Interviewer: The target is a DUF3562 domain-containing protein from Microbacterium: MTREIPDEDVVFAEIADRLRERYPQASPDDIRTAVDSARQHFGGAKVRDFVPVLVEREARAFLDRSR

The starting antibody Fv, numbered sequentially along each chain, is: VH: QVQLPESGPRLVKPSETLSLTCSVSGESINANDAGWTWIRQHPGKGLEWIGNIYQGNITIYSPSLKTRLTISIDTSKNQFYLRLNSATAADTAVYYCARERLISNPSGYKTLVIDVWGQGTTVTVSS VL: DIVMTQSPLSLPVTPGEPASISCRSSQSLWASKGNNELDWYLQKPGQSPQLLIYLASNRFSGVPDRFSGSGSGTYFTLKISRVEAEDVGVYYCMQADGTTLTFGQGTKVEIK

Computed backbone of the complex, before any changes:
Amino acid sequence: MTREIPDEDVVFAEIADRLRERYPQASPDDIRTAVDSARQHFGGAKVRDFVPVLVEREARAFLDRSR
Amino acid sequence: QVQLPESGPRLVKPSETLSLTCSVSGESINANDAGWTWIRQHPGKGLEWIGNIYQGNITIYSPSLKTRLTISIDTSKNQFYLRLNSATAADTAVYYCARERLISNPSGYKTLVIDVWGQGTTVTVSS
Amino acid sequence: DIVMTQSPLSLPVTPGEPASISCRSSQSLWASKGNNELDWYLQKPGQSPQLLIYLASNRFSGVPDRFSGSGSGTYFTLKISRVEAEDVGVYYCMQADGTTLTFGQGTKVEIK
Repeated sequence: MTREIPDEDVVFAEIADRLRERYPQASPDDIRTAVDSARQHFGGAKVRDFVPVLVEREARAFLDRSR
Repeated sequence: QVQLPESGPRLVKPSETLSLTCSVSGESINANDAGWTWIRQHPGKGLEWIGNIYQGNITIYSPSLKTRLTISIDTSKNQFYLRLNSATAADTAVYYCARERLISNPSGYKTLVIDVWGQGTTVTVSS
Repeated sequence: DIVMTQSPLSLPVTPGEPASISCRSSQSLWASKGNNELDWYLQKPGQSPQLLIYLASNRFSGVPDRFSGSGSGTYFTLKISRVEAEDVGVYYCMQADGTTLTFGQGTKVEIK
């Protein structure tokens, strides 16, 4: 394995996978919407290592409300 | 060693703004893997989270305080601030600033934890 | 809001005894297998809080191995295998599953 830093798209794909596991009744569209809206809230910049953690937390909150 | 001294007036009159400063030393407030946190503790009571700020002016506030609360950052001074408008006696507490930092467990899952706390400063809201 | 409920609220102990503190959340803190967004803090008398355990079961750097955390979903436990005098203080669980952070009420551990 020669990859030093994961691509941002890989990180958010991993988040989506975890959300599908936790929210098995959520549609693929609901998962995508939760992740995309949270990414938009925390900006499009790729500079901050904390952003994926915040996105995942907000996506969980979003999915909890839509149930 | 990261240190987070809190400073500001210790007595605040009702209806005025409670204002505190956290001075960050030993690390840049711009760190890519950190956030900055305010927490308070009322007399004889437990801990209450107030809010977080991250570089890029990203803020997350406690819902119960959100309408009165502003947290801000000044990267040139390596400081972040708490302003709580319309103070009442219910705002009397010890106020802590703290660092939230990115951490991984052995399996590679990443989260943010509050790993460094200031010493705390007591603010009394009284006539 | 995620409500965090600790039990007991007061825990008198004799040095050398084990201690166990529980924390329940009003909703699941499960992020993925083996990963729950639940942290434990200790506030010793006259001191600021300090992190003990993160992600339910991982000891933070410098924390003695007599402290251990376990649990998943909505129920979590902090154990001290042999309480020492320096372990007195108030223990708090905290959830970081949602966008907001919530502490439990605290459990006061004291020498009886």

Designer: All structures and binding effects discussed here are inferred by computation, not measured.

Interviewer: Light-chain A96 hydrogen-bonds to target R57 through its backbone. What does A96S do?

Designer: It is predicted to be tolerated, with no gain, so the parent, our best design so far, stays. Serine keeps the backbone bond and adds its own hydrogen bond to R57. That arginine already has several partners, so another may add little.

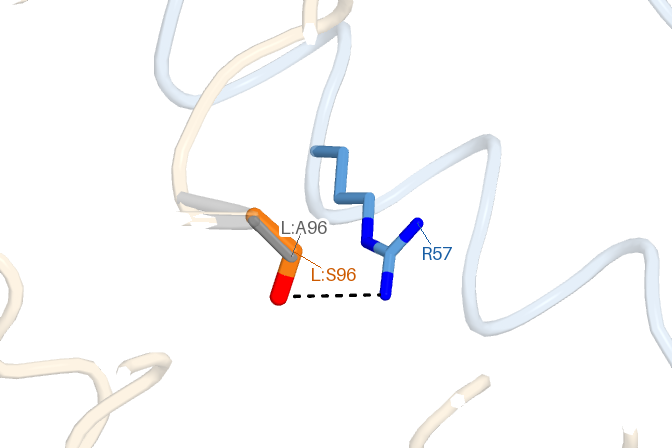
Light-chain A96S beside target R57, with the old side chain gray, the new one orange and target residues blue. Here and below, any dashes link polar atoms that lie close in one sampled model; the text counts only contacts that most of the models share.

Interviewer: Heavy-chain A34 only grazes target F50. How does A34K fare?

Designer: The mutant is level with the parent in silico and is set aside. Heavy-chain I58 picks up contact with F50, but the lysine itself still only grazes it and apparently finds no use for its charge.

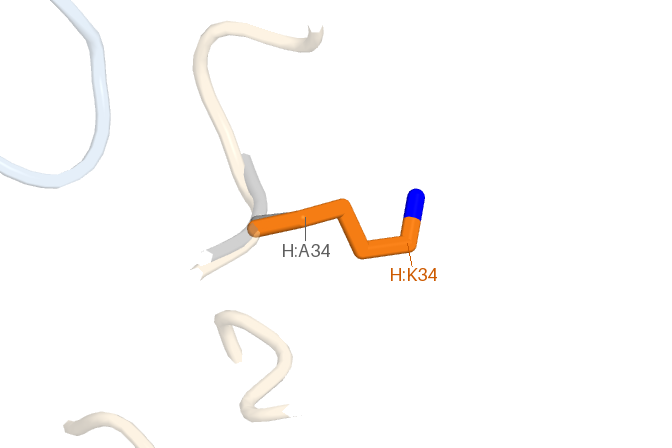
Heavy-chain A34K, with no target residue near enough to be drawn.

Interviewer: What about heavy-chain I60V, where the isoleucine lightly brushes target L54?

Designer: It is computed to be neutral, and isoleucine stays. The shorter valine makes no lasting contact with the target, but there is probably little to lose.

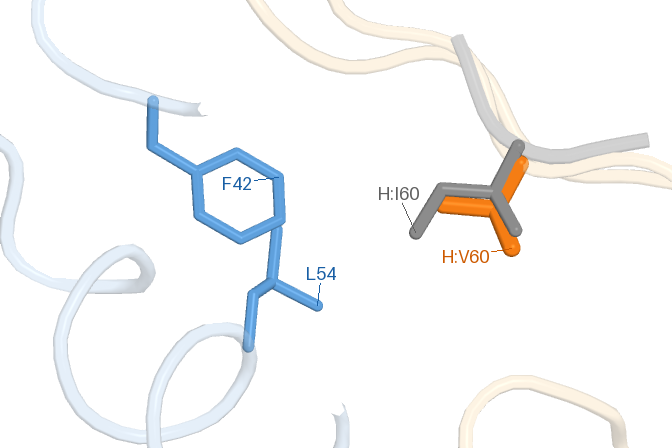
Heavy-chain I60V with target F42 and L54.

Interviewer: Light-chain Q27 forms a hydrogen bond with target D64. What happens with Q27N?

Designer: It is expected neither to help nor to hurt, so the parent is unchanged. Asparagine makes the same bond, suggesting that an amide of either length can reach.

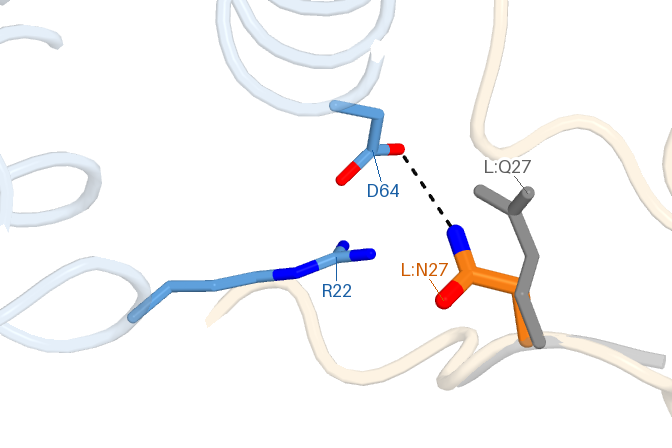
Light-chain Q27N with target R22 and D64.

Interviewer: Light-chain W30 lies against target E21 and R22, with a backbone hydrogen bond to R22. How does W30F compare?

Designer: It is predicted to be tolerated, though it is not carried forward. Phenylalanine preserves those contacts, so the smaller ring seems sufficient. Nearby, light-chain K33 gains a backbone hydrogen bond to E21, while light-chain D97 loses its packing against target R60.

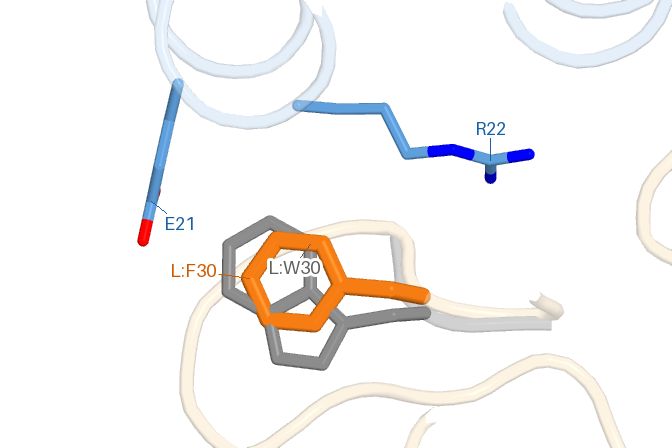
Light-chain W30F with target E21 and R22.

Interviewer: Light-chain S28 also has a backbone hydrogen bond to target R22. What comes of S28E?

Designer: The computed result matches the parent, which stays. Glutamate keeps the backbone bond but forms no salt bridge with R22, so mere proximity to an opposite charge seems insufficient. Light-chain E37 gains a bridge to target R60, without evident benefit.

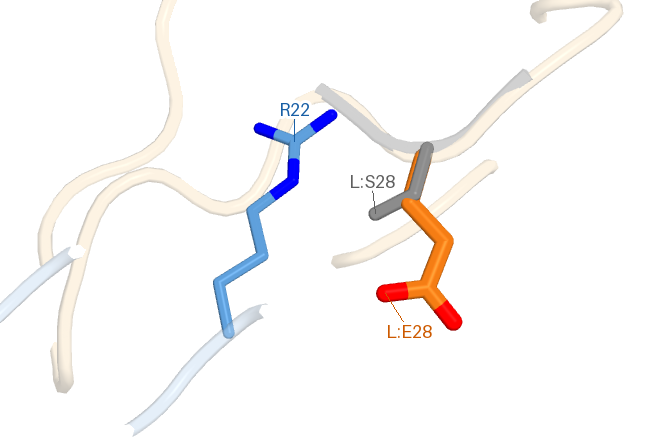
Light-chain S28E with target R22.

Interviewer: Heavy-chain T111 hydrogen-bonds to target R57. What is the prediction for T111L?

Designer: This mutant underperforms in silico and is dropped. Leucine has no hydroxyl to offer R57 and only skims target V53. The salt bridge from light-chain E37 to R57 also disappears. Depriving the arginine of these partners probably costs more than a new bridge from light-chain K33 to target E21 returns.

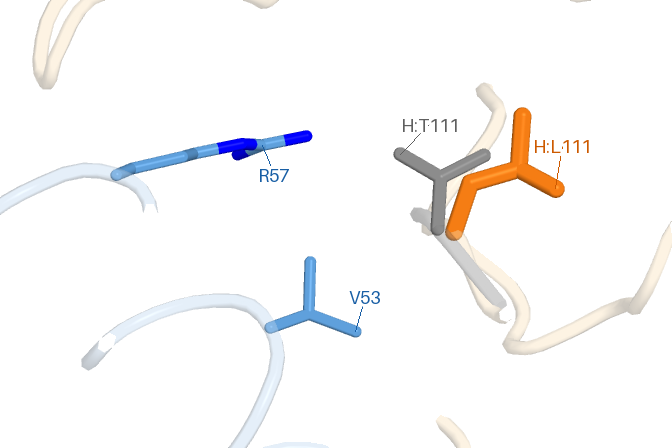
Heavy-chain T111L with target V53 and R57.

Interviewer: And light-chain E37Y, at the glutamate that makes that salt bridge to target R57?

Designer: It is computed to be unfavorable, so glutamate stays. Tyrosine hydrogen-bonds to target E56 and R60 and rests against R60, but the bridge is gone. Among other shifts, heavy-chain T111 loses its bond to R57 and light-chain W30 its packing against target R22. The likely lesson is that new contacts do not replace the polar partners around R57.

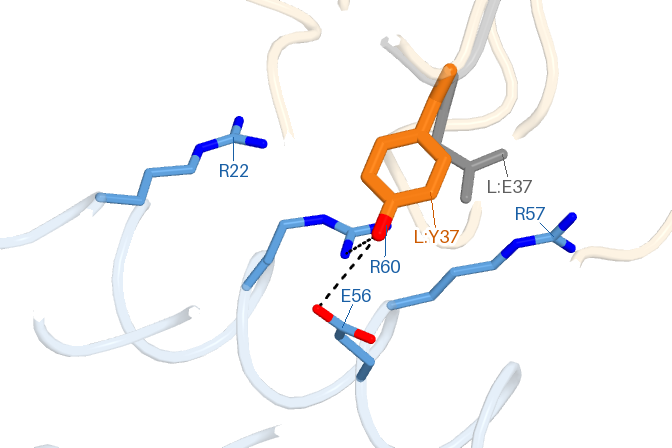
Light-chain E37Y with target R22, E56, R57 and R60.

Interviewer: Back at light-chain W30, which covers target E21 and R22, what does W30Y do?

Designer: The mutation is expected to hurt and is not kept. Tyrosine lies against E21, hydrogen-bonds to it and retains the backbone bond to R22, but no longer packs against that arginine. Since phenylalanine is tolerated, the added hydroxyl may be drawing the ring away from R22.

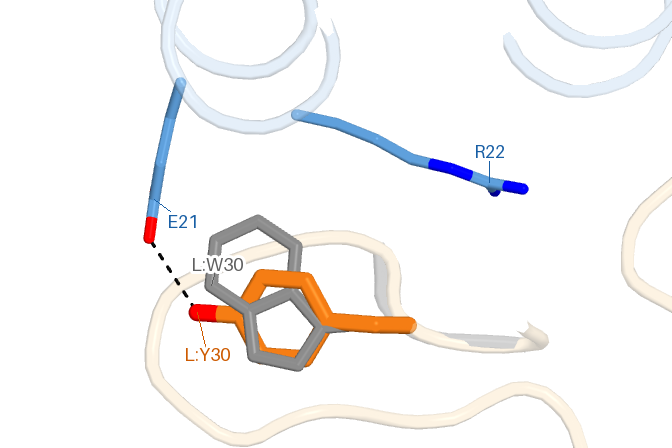
Light-chain W30Y with target E21 and R22.

Interviewer: Light-chain D97 forms salt bridges with target R22 and R60, meets R60 through packing and a backbone bond too, and sits near the like-charged target D64. What about D97E?

Designer: It makes no appreciable difference in silico, and the parent stands. Glutamate reproduces all of this, including the closeness to D64, which probably leaves the balance of charges similar. Added contacts from light-chain E37 to R60 and light-chain T99 to target R57 bring no clear advantage.

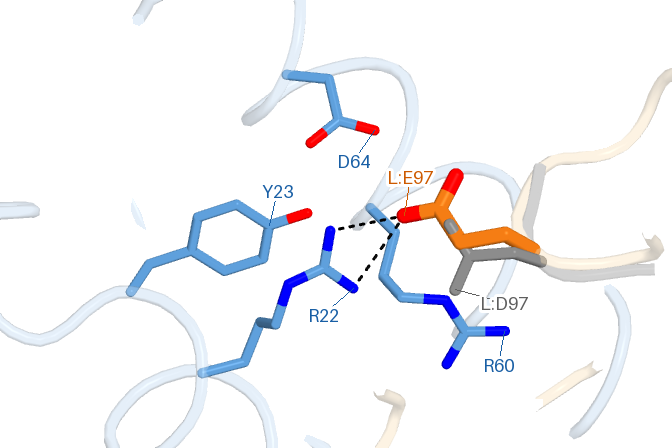
Light-chain D97E with target R22, Y23, R60 and D64.

Interviewer: Heavy-chain L102 rests against target D49. How does L102R fare?

Designer: It outperforms the parent in silico and takes its place. Arginine keeps the packing and adds a salt bridge to D49. A long side chain with a positive tip plausibly suits this acidic loop residue better than a purely hydrophobic one.

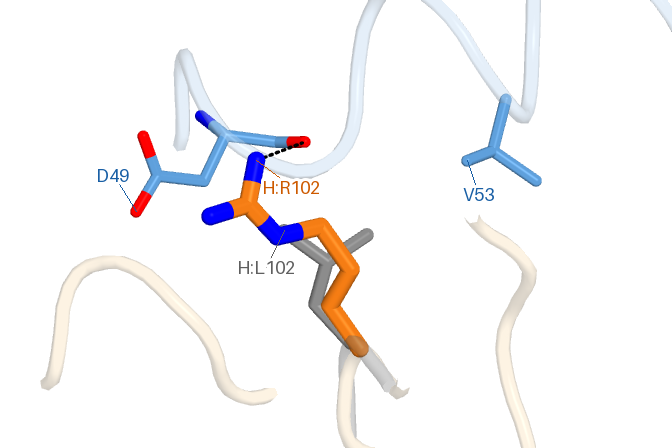
Heavy-chain L102R with target D49 and V53.

Interviewer: In this parent, heavy-chain N32 has only glancing contact with target V47, R48, D49 and F50. What does N32R do?

Designer: The predicted effect is neutral, so asparagine stays. The new arginine packs against V47 and D49 and forms a salt bridge with D49, while heavy-chain R102 loses its own. The arginines appear to compete for the same partner.

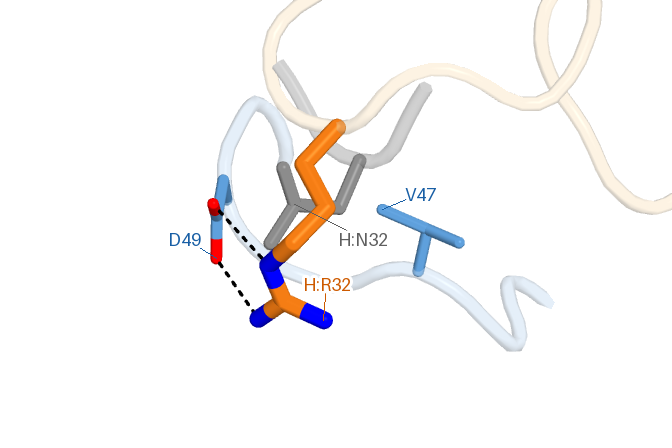
Heavy-chain N32R with target V47 and D49.

Interviewer: Light-chain W30 still lies across target E21 and R22. What happens with W30V?

Designer: That mutation is predicted to be damaging and is discarded. Valine keeps the packing and backbone bond with R22 but loses E21. Taken with phenylalanine and tyrosine, this suggests that the side chain needs to cover both target residues.

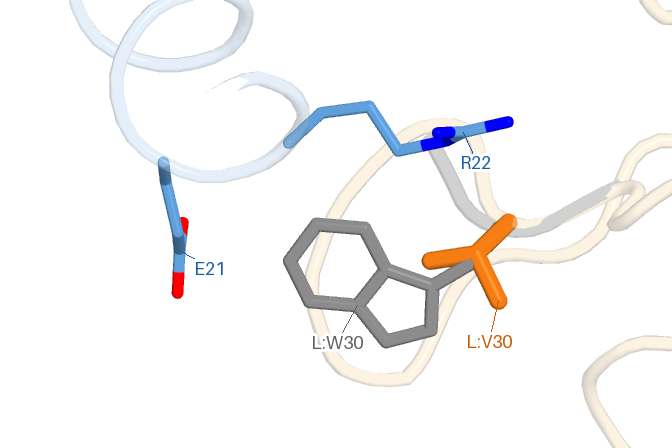
Light-chain W30V with target E21 and R22.

Interviewer: Light-chain G98 makes only faint contact with target R57. How does G98H compare?

Designer: It is predicted to be advantageous, and joins heavy-chain L102R in the new parent. Histidine settles against target R60, A61 and D64 and hydrogen-bonds to D64, probably using helix surface that glycine cannot reach. Elsewhere, heavy-chain I60 gains packing with target F42, and light-chain T99 with R57, although heavy-chain R102 loses its salt bridge to target D49.

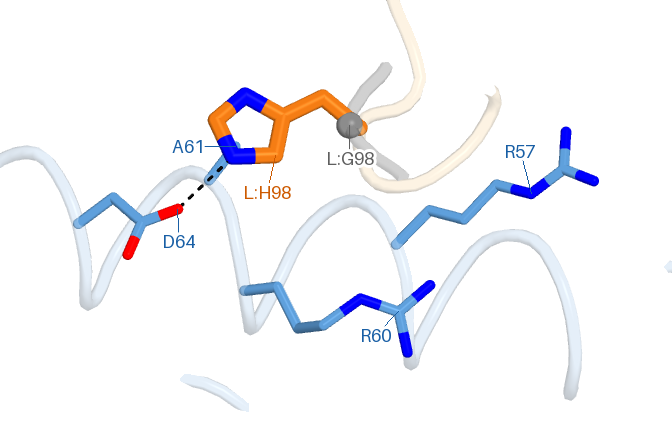
Light-chain G98H with target R57, R60, A61 and D64.

Interviewer: Heavy-chain L112 sits against target F50, V53 and L54, with a backbone hydrogen bond to target R57. What is the outcome of L112W?

Designer: The mutant underperforms by a wide margin in silico, so leucine stays. It cannot be placed reliably on the target, which leaves its contacts unknown. Tryptophan may simply be too bulky for the hydrophobic patch that leucine fits.

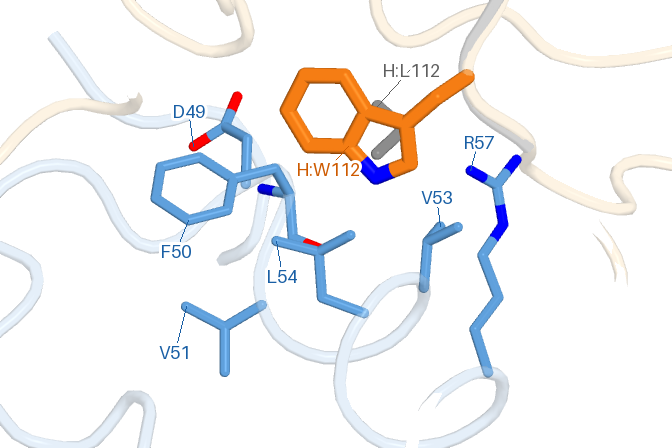
Heavy-chain L112W laid onto the parent's pose, with target D49, F50, V51, V53, L54 and R57.

Interviewer: What about light-chain S28W, at the serine with the backbone bond to target R22?

Designer: It is computed to be neutral and is not adopted. Tryptophan keeps the bond and adds packing against R22. Serine, glutamate and tryptophan all fare alike, so this position seems to contribute mainly through its backbone.

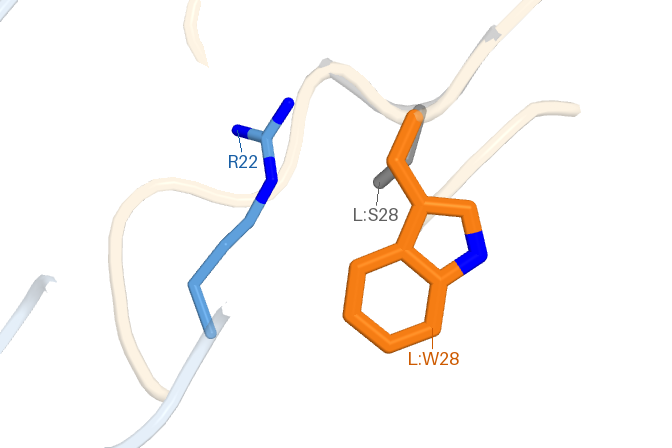
Light-chain S28W with target R22.

Interviewer: Heavy-chain N32 now just brushes target V47. What does N32F do?

Designer: Neither help nor harm is expected, and the parent stays. Phenylalanine only skims target K46, V47 and R48. Heavy-chain Y54 gains contact with V47, heavy-chain Q55 gains packing and a backbone hydrogen bond with K46, and heavy-chain D33 is no longer close to the like-charged target D49. The contacts do not explain why these shifts bring no gain.

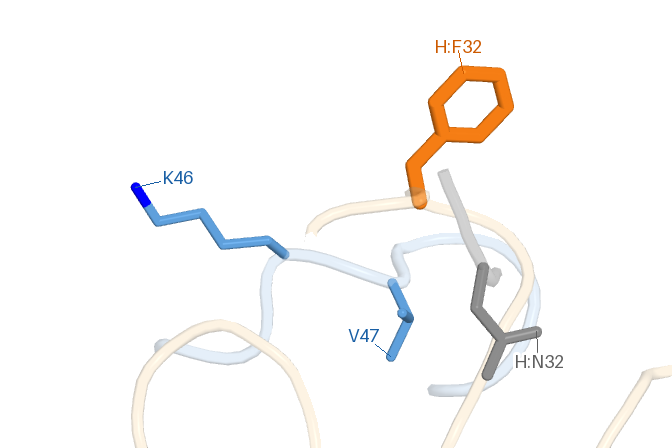
Heavy-chain N32F with target K46 and V47, with the parent laid onto the mutant's pose.

Interviewer: Which design comes out best overall?

Designer: The one carrying heavy-chain L102R and light-chain G98H, which far outperforms the starting design in silico and has a confidently predicted interface: VH: QVQLPESGPRLVKPSETLSLTCSVSGESINANDAGWTWIRQHPGKGLEWIGNIYQGNITIYSPSLKTRLTISIDTSKNQFYLRLNSATAADTAVYYCARERRISNPSGYKTLVIDVWGQGTTVTVSS VL: DIVMTQSPLSLPVTPGEPASISCRSSQSLWASKGNNELDWYLQKPGQSPQLLIYLASNRFSGVPDRFSGSGSGTYFTLKISRVEAEDVGVYYCMQADHTTLTFGQGTKVEIK

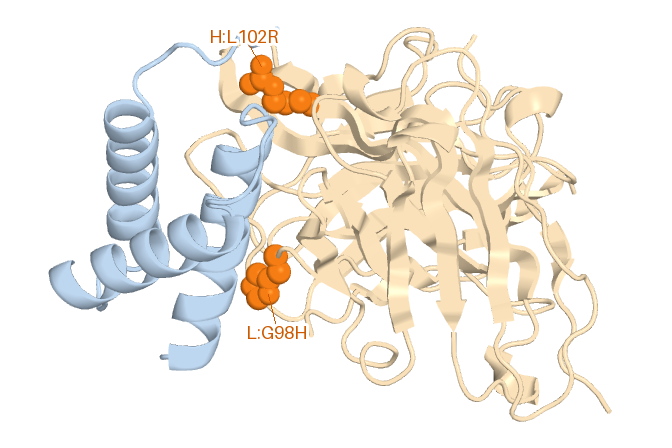
The whole final complex, with the target pale blue, the binder pale orange and the side chains of heavy-chain L102R and light-chain G98H as orange spheres.

Interviewer: What does this target want from a binder?

Designer: The predictions favor a snug hydrophobic contact beside well-partnered arginines. Heavy-chain L112 covers target F50, V53 and L54, with heavy-chain Y54, I58 and I60 extending the packing toward target F42. Target R57 appears to want an acid at light-chain 37 and a hydrogen-bonding side chain at heavy-chain 111. Either aspartate or glutamate at light-chain 97 pairs with target R22 and R60, and either tryptophan or phenylalanine at light-chain 30 spans target E21 and R22.

They also favor histidine at light-chain 98, against target R60, A61 and D64, and arginine at heavy-chain 102 beside target D49, though only its packing persists in the final model. They disfavor tryptophan at heavy-chain 112, tyrosine or valine at light-chain 30, and mutations that strip target R57 of its polar partners, even when new contacts form elsewhere.